Q: The target is large ribosomal subunit protein uL5: MFGLKQFYQSEVRTKLAQELDIKNPMLLPKLEKIVISVGAGAHAKDMKIMQNIAQTISLIAGQKAVITKAKKSVAGFKIREGMAVGAKVTLRNKRMYNFLEKLIVISLPRVKDFRGISRNGFDGCGNYTFGINEQLIFPEVVYDDIMVSHGMNITMVTSTDNDKEAFKLLELLGLPFAKVR

The starting design is a 68-residue minibinder: SEAEELRFFYKMLAFLFRRFIEEDPGSDANLYVDRFADWMHRKYPGQRALIEEIVRRLKEVVREARAQ

In silico complex, binder last:
């Protein structure tokens, strides 16, 4: 199969070994999974909106999303344990790489005033999260099917716990990081 | 170096745009090439000539992928 996974195997691994001075190929960082999540607690009482959100991220991911439920009551928001508060999907292997390809080539260039994604999204443990403001940047999303405009968080979970290694991995996989100034 | 970074991005983008055309042959892929070019110019302001060559080559990749 021709795609970003093959590009990782043929080009990225070699470049990573070189730039990170990693001799053992089993230690080369790799992308483990991508988690797409939407927090929608403001719509917790409207199951039709919640199902629409879950359907939207299912279309974007190419995999059925799950509705996330509150584990505790949240004071001031009228949210009780067990209420639907969002949706998420976890992508691995082929679907993960297919999503990453679409994100890089199609969706990120559609972002208004696109300057790249922030370098500040690393968590200190080799994972990276950034936010999308509108689901419309994805080609699978049809404007007429949207009930509410919502964003999402996209989390890249890597095999390394070193943010520098994770950054280099994601950069070489094609993620367009913003200029550092 | 910036030139090495850009050449590596070219390799990756050429792969991705070829797949994009295979999955959606009727797309306006040159628009997305142009938007990526805007990002490259902002990030690498001293590399205008190299970026222009990369853009030209990416548009050739799109054209060739459509012909297949």
């Amino acid at each position: 199969m021709f795609g970003l996974k093959q590009f990782y195997q043929s080009e990225v691994r070699t470049k990573l070994a070189q730039e990170l001075d990693i001799k053992n190929p089993m230690l080369l960082p790799k992308l483990e999974k991508i988690v797409i999540s939407v927090g929608a607690g403001a719509h917790a009482k409207d199951m039709k909106i919640m199902q629409n959100i879950a359907q939207t991220i299912s279309l974007i991911a190419g995999q059925k999303a799950v509705i996330t439920k509150a584990k505790k009551s949240v004071a001031g928001f009228k949210i009780r344990e067990g209420m639907a508060v969002g949706a998420k999907v976890t992508l691995r292997n082929k679907r993960m790489y297919n999503f990453l390809e679409k994100l890089i080539v199609i969706s990120l260039p559609r972002v208004k005033d696109f300057r790249g994604i922030s370098r500040n999204g690393f968590d200190g443990c080799g994972n990276y999260t950034f936010g999308i403001n509108e689901q419309l940047i994805f080609p699978e999303v049809v404007y007429d099917d949207i009930m509410v405009s919502h964003g999402m968080n996209i989390t890249m979970v890597t095999s390394t716990d070193n943010d520098k290694e994770a950054f280099k991995l994601l950069e070489l996989l094609g993620l367009p990081f913003a200029k550092v100034r | 170096s910036e030139a090495e970074e850009l050449r590596f991005f070219y390799k990756m983008l050429a792969f991705l745009f070829r797949r994009f055309i295979e999955e959606d042959p009727g797309s306006d892929a040159n628009l997305y090439v142009d938007r990526f070019a805007d990002w490259m110019h902002r990030k690498y302001p001293g590399q205008r000539a190299l970026i222009e060559e990369i853009v030209r080559r990416l548009k050739e990749v799109v054209r060739e992928a459509r012909a297949q």

Where do they meet?

A: Two binder helices cover a largely hydrophobic site that includes target F7, I104, V105, I106, P109 and P176, with charged residues around it. All structures and binding outcomes here are computed, not measured. Each round edits the best design so far, called the reference.

Q: The first round is K11->M/R18->W. Binder K11 touches target F7 and forms a salt bridge with target E11, while binder R18 has no steady partner. What happens?

A: A large predicted loss, with no reliable placement of the binder. Losing the salt bridge may contribute, but the two edits can't be separated.

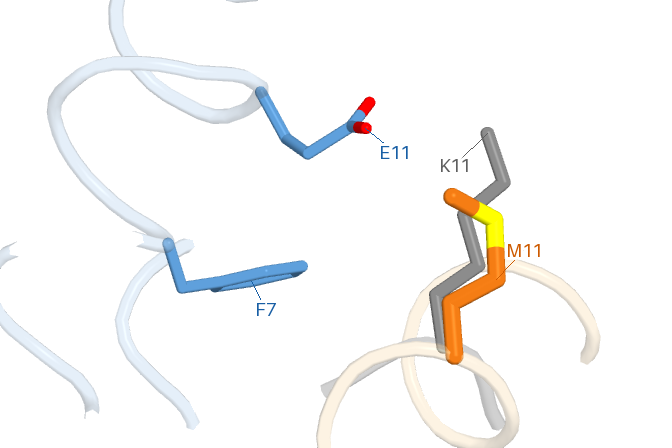
K11->M near target F7 and E11, with the old side chain gray, the new one orange and target residues blue. Dashes in these pictures mark polar contacts in a single prediction; the discussion ignores those that don't recur across predictions.

Q: What about F8->Q? Binder F8 lies against target F7, E11, V12, K15 and L172.

A: The design is far less likely to bind, by the model, and its position is uncertain. Polar glutamine is probably a poor substitute for a ring covering so much nonpolar surface.

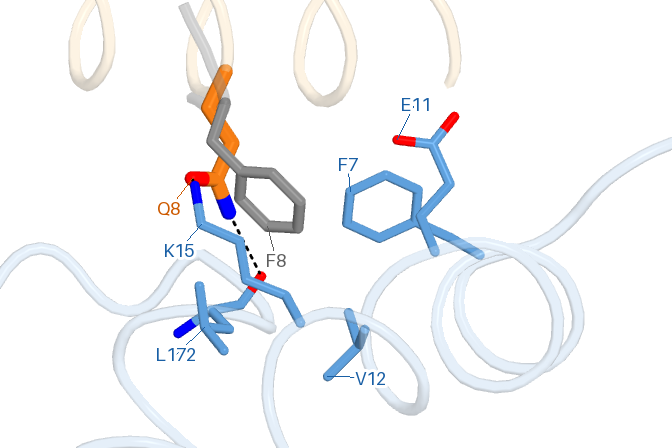
F8->Q among target F7, E11, V12, K15 and L172.

Q: And F20->M/K43->Y? Binder F20 rests on target V105 and I106; binder K43 touches target K179 and hydrogen-bonds to the target's F177 backbone.

A: The predicted loss is large. No dependable complex emerges, so the contacts can't show which edit is responsible.

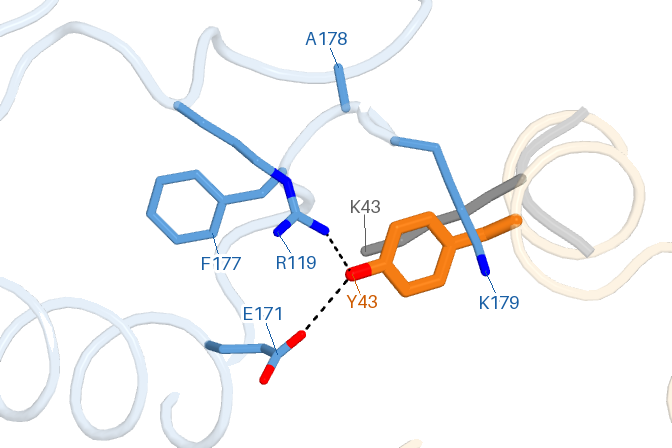
K43->Y near target E171, F177, A178 and K179.

Q: What does F20->A do alone, at that contact with target V105 and I106?

A: It brings a predicted loss and leaves the binding geometry unresolved. Alanine is probably too short to cover those branched side chains.

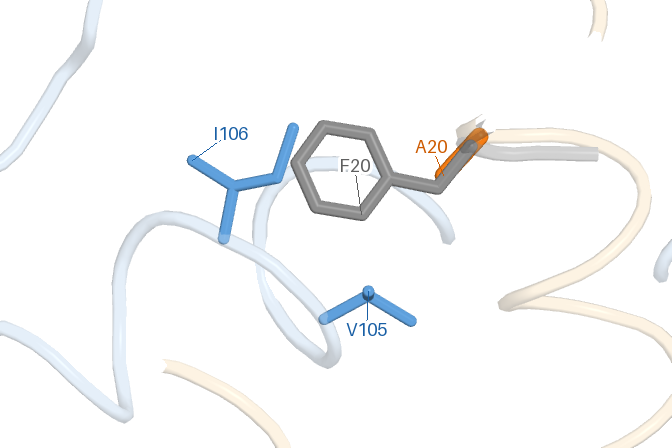
F20->A beside target V105 and I106.

Q: Next is R42->D. Binder R42 forms a salt bridge with target D113, hydrogen-bonds to the target's F114 backbone and lies against target R115.

A: That gives a large predicted gain and replaces the start as the reference. Binder D42 forms salt bridges with target R115 and K179, plus a backbone hydrogen bond to the latter. Binder M12 and W39 also gain contacts. Turning repulsion from target R115 into attraction probably outweighs the bonds given up.

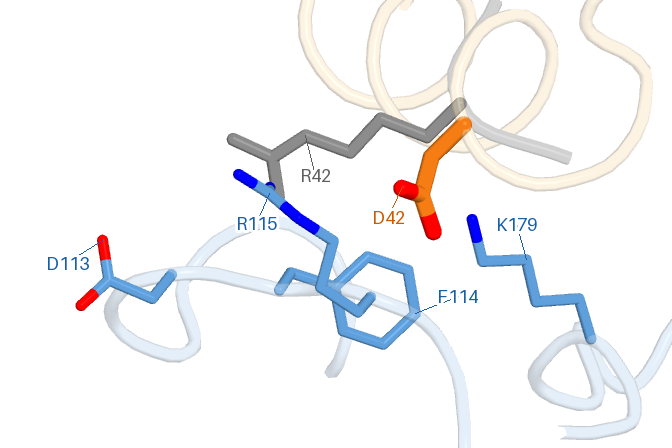
R42->D with target D113, F114, R115 and K179.

Q: Then D42->K, replacing the aspartate paired with target R115 and K179?

A: By the model, binding becomes much less likely, and no clear arrangement is found. Lysine presumably restores the repulsion that arginine faced. Binder D42 stays.

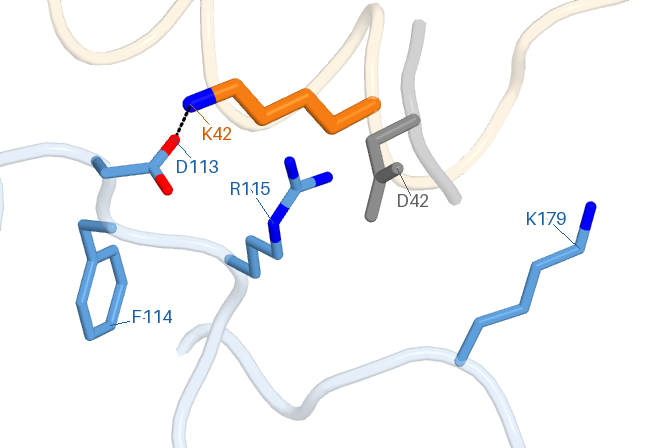
D42->K with target D113, F114, R115 and K179.

Q: How does W39->T fare? Binder W39 contacts target F114, R115 and P176 and hydrogen-bonds to the target's F177 backbone.

A: It suffers a large predicted loss, without a trustworthy bound structure. Threonine probably can neither span that loop surface nor reach the backbone as tryptophan does.

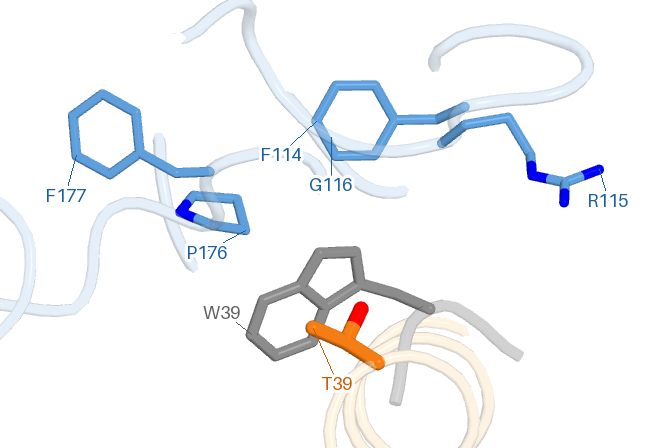
W39->T near target F114, R115, P176 and F177.

Q: And F36->Y, where the binder's ring sits against target I104, P109 and P176?

A: A predicted gain, and the edit is carried forward. Binder Y36 keeps those contacts and adds a hydrogen bond to the target's I104 backbone. The hydroxyl likely anchors a ring that already fits.

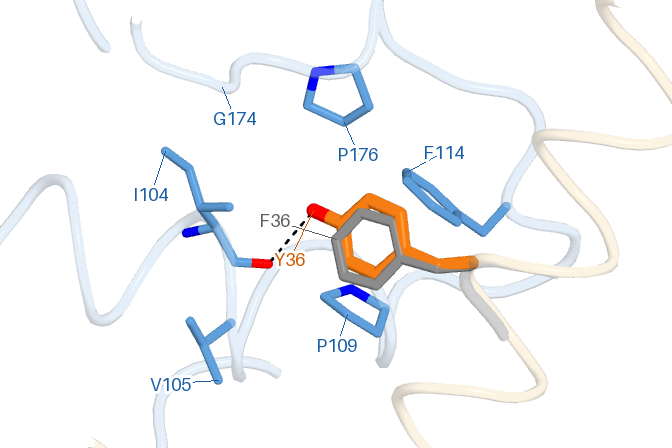
F36->Y among target I104, P109 and P176.

Q: What of L16->F/F20->V? Binder L16 touches target E101, I104 and V105, and binder F20 covers target V105 and I106.

A: Together they produce a predicted loss, so the reference stands. Binder F16 reaches target L4 but leaves I104, while binder V20 keeps only target V105. Thinner coverage of the target's isoleucines may explain it, though neither edit is isolated.

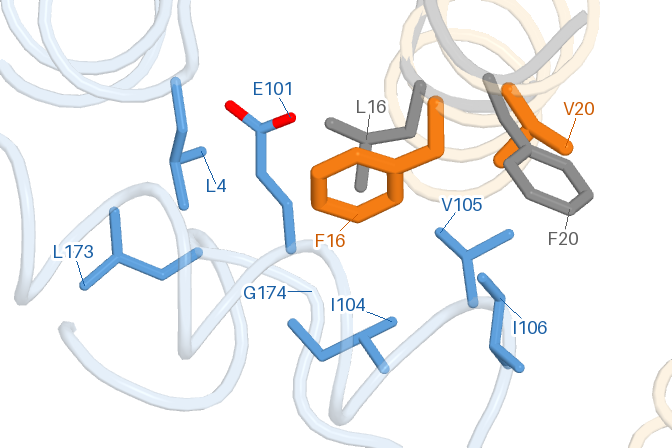
L16->F/F20->V near target L4, E101, I104, V105 and I106.

Q: Binder F17 touches just target V105. What comes of F17->L?

A: The prediction is essentially unchanged, and the edit isn't kept. Leucine only grazes target V105, suggesting that the ring's contact there adds little.

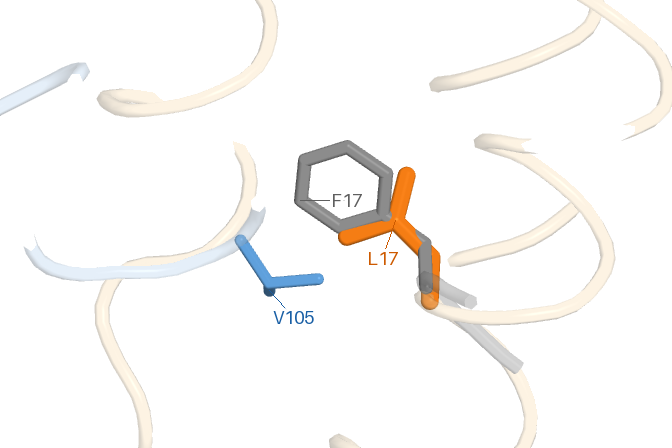
F17->L beside target V105.

Q: And R19->F? Binder R19 lies along target F2 and G3 and forms a salt bridge with target E101.

A: This design is less likely to bind, by the model. The new ring touches only target F2, and several other contacts shift. The missing charge pair is a plausible cause, and the reference keeps arginine.

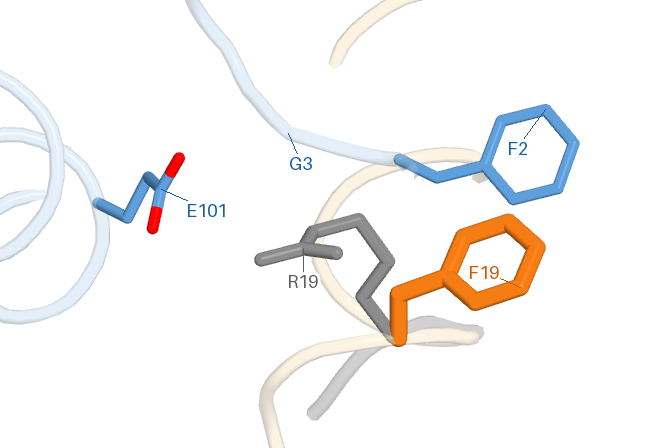
R19->F with target F2, G3 and E101.

Q: What follows from M12->V? Binder M12 contacts target F7 and G174.

A: A predicted gain makes this the new reference. Valine keeps the same partners, while binder W39 and K43 gain contacts with target F177 and A178, respectively. A compact side chain may let the binder settle differently, but the local contacts don't explain the gain.

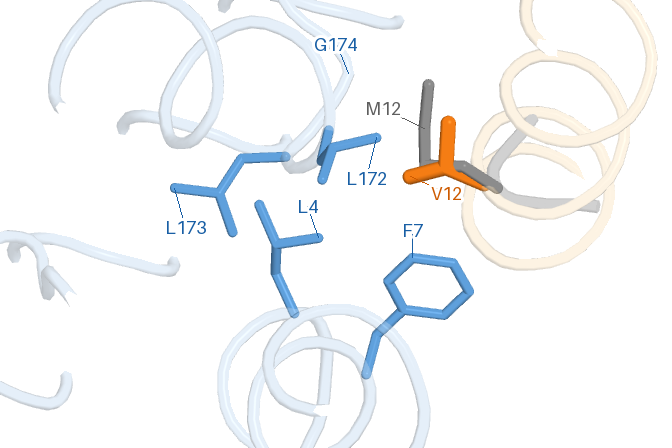
M12->V near target L4, F7 and G174.

Q: How about Y36->S? Binder Y36 now touches target I104, P109, F114 and P176, with its hydrogen bond to the I104 backbone.

A: The result is a predicted loss, so tyrosine stays. Serine merely brushes target P109. A hydroxyl apparently helps here only when a ring carries it to its partner and fills the space between.

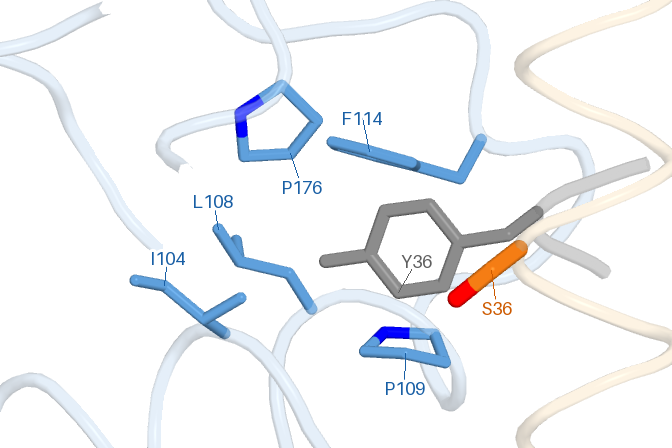
Y36->S among target I104, P109, F114 and P176.

Q: And F9->M? In the reference, binder F9 rests on target G174 and P176.

A: Predicted binding stays about level, and the reference is unchanged. Methionine touches only target G174, so this position's contact with P176 seems dispensable.

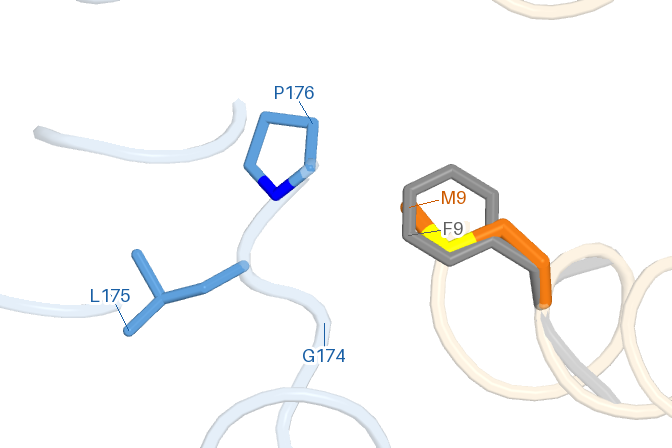
F9->M beside target G174, L175 and P176.

Q: What about F15->L/F20->L? Binder F15 meets target G3 and F7, and binder F20 still covers target V105 and I106.

A: The pair is more likely to bind, by the model, and both edits are kept. Binder L15 retains its partners and adds target F2, binder L20 holds both of its own, and binder R19 gains contact with target E101. Leucine may fit these surfaces more comfortably, but neither edit can be credited alone.

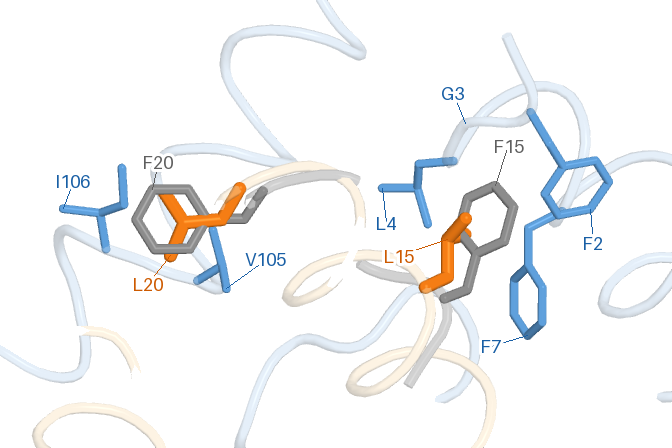
F15->L/F20->L with target F2, G3, F7, V105 and I106.

Q: Which design is best overall?

A: The one carrying M12->V/F15->L/F20->L/F36->Y/R42->D, a large predicted gain over the start, with a confidently modelled interface: SEAEELRFFYKVLALLFRRLIEEDPGSDANLYVDRYADWMHDKYPGQRALIEEIVRRLKEVVREARAQ

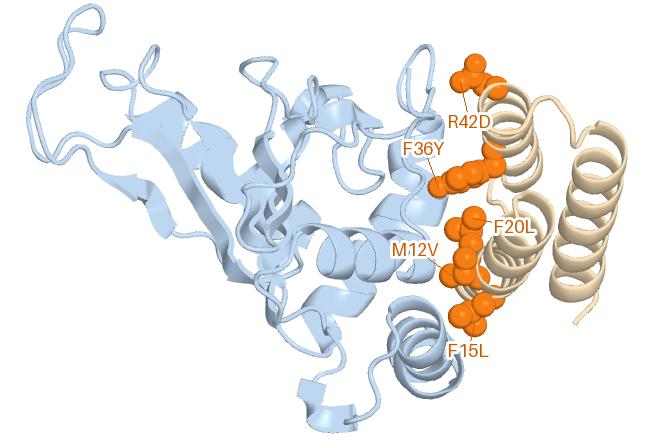
The whole final complex, with the target pale blue, the binder pale orange and side chains that differ from the start as orange spheres.

Q: So what does this target want from a binder?

A: On the binder's first helix, the predictions favor hydrophobic coverage: phenylalanine at 8, compact valine at 12, and enough reach at 20 to cover target V105 and I106. Leucines at 15 and 20 do well together, and arginine at 19 suits target E101. Binder positions 9 and 17 tolerate the nonpolar replacements tried.

On the second helix, they favor aromatics that also hydrogen-bond to the target backbone, tyrosine at 36 and tryptophan at 39, along with aspartate at 42 facing target R115 and K179.

They disfavor polar glutamine at binder position 8, phenylalanine in place of the charge at 19, small side chains at 20, 36 or 39, and a positive charge at 42.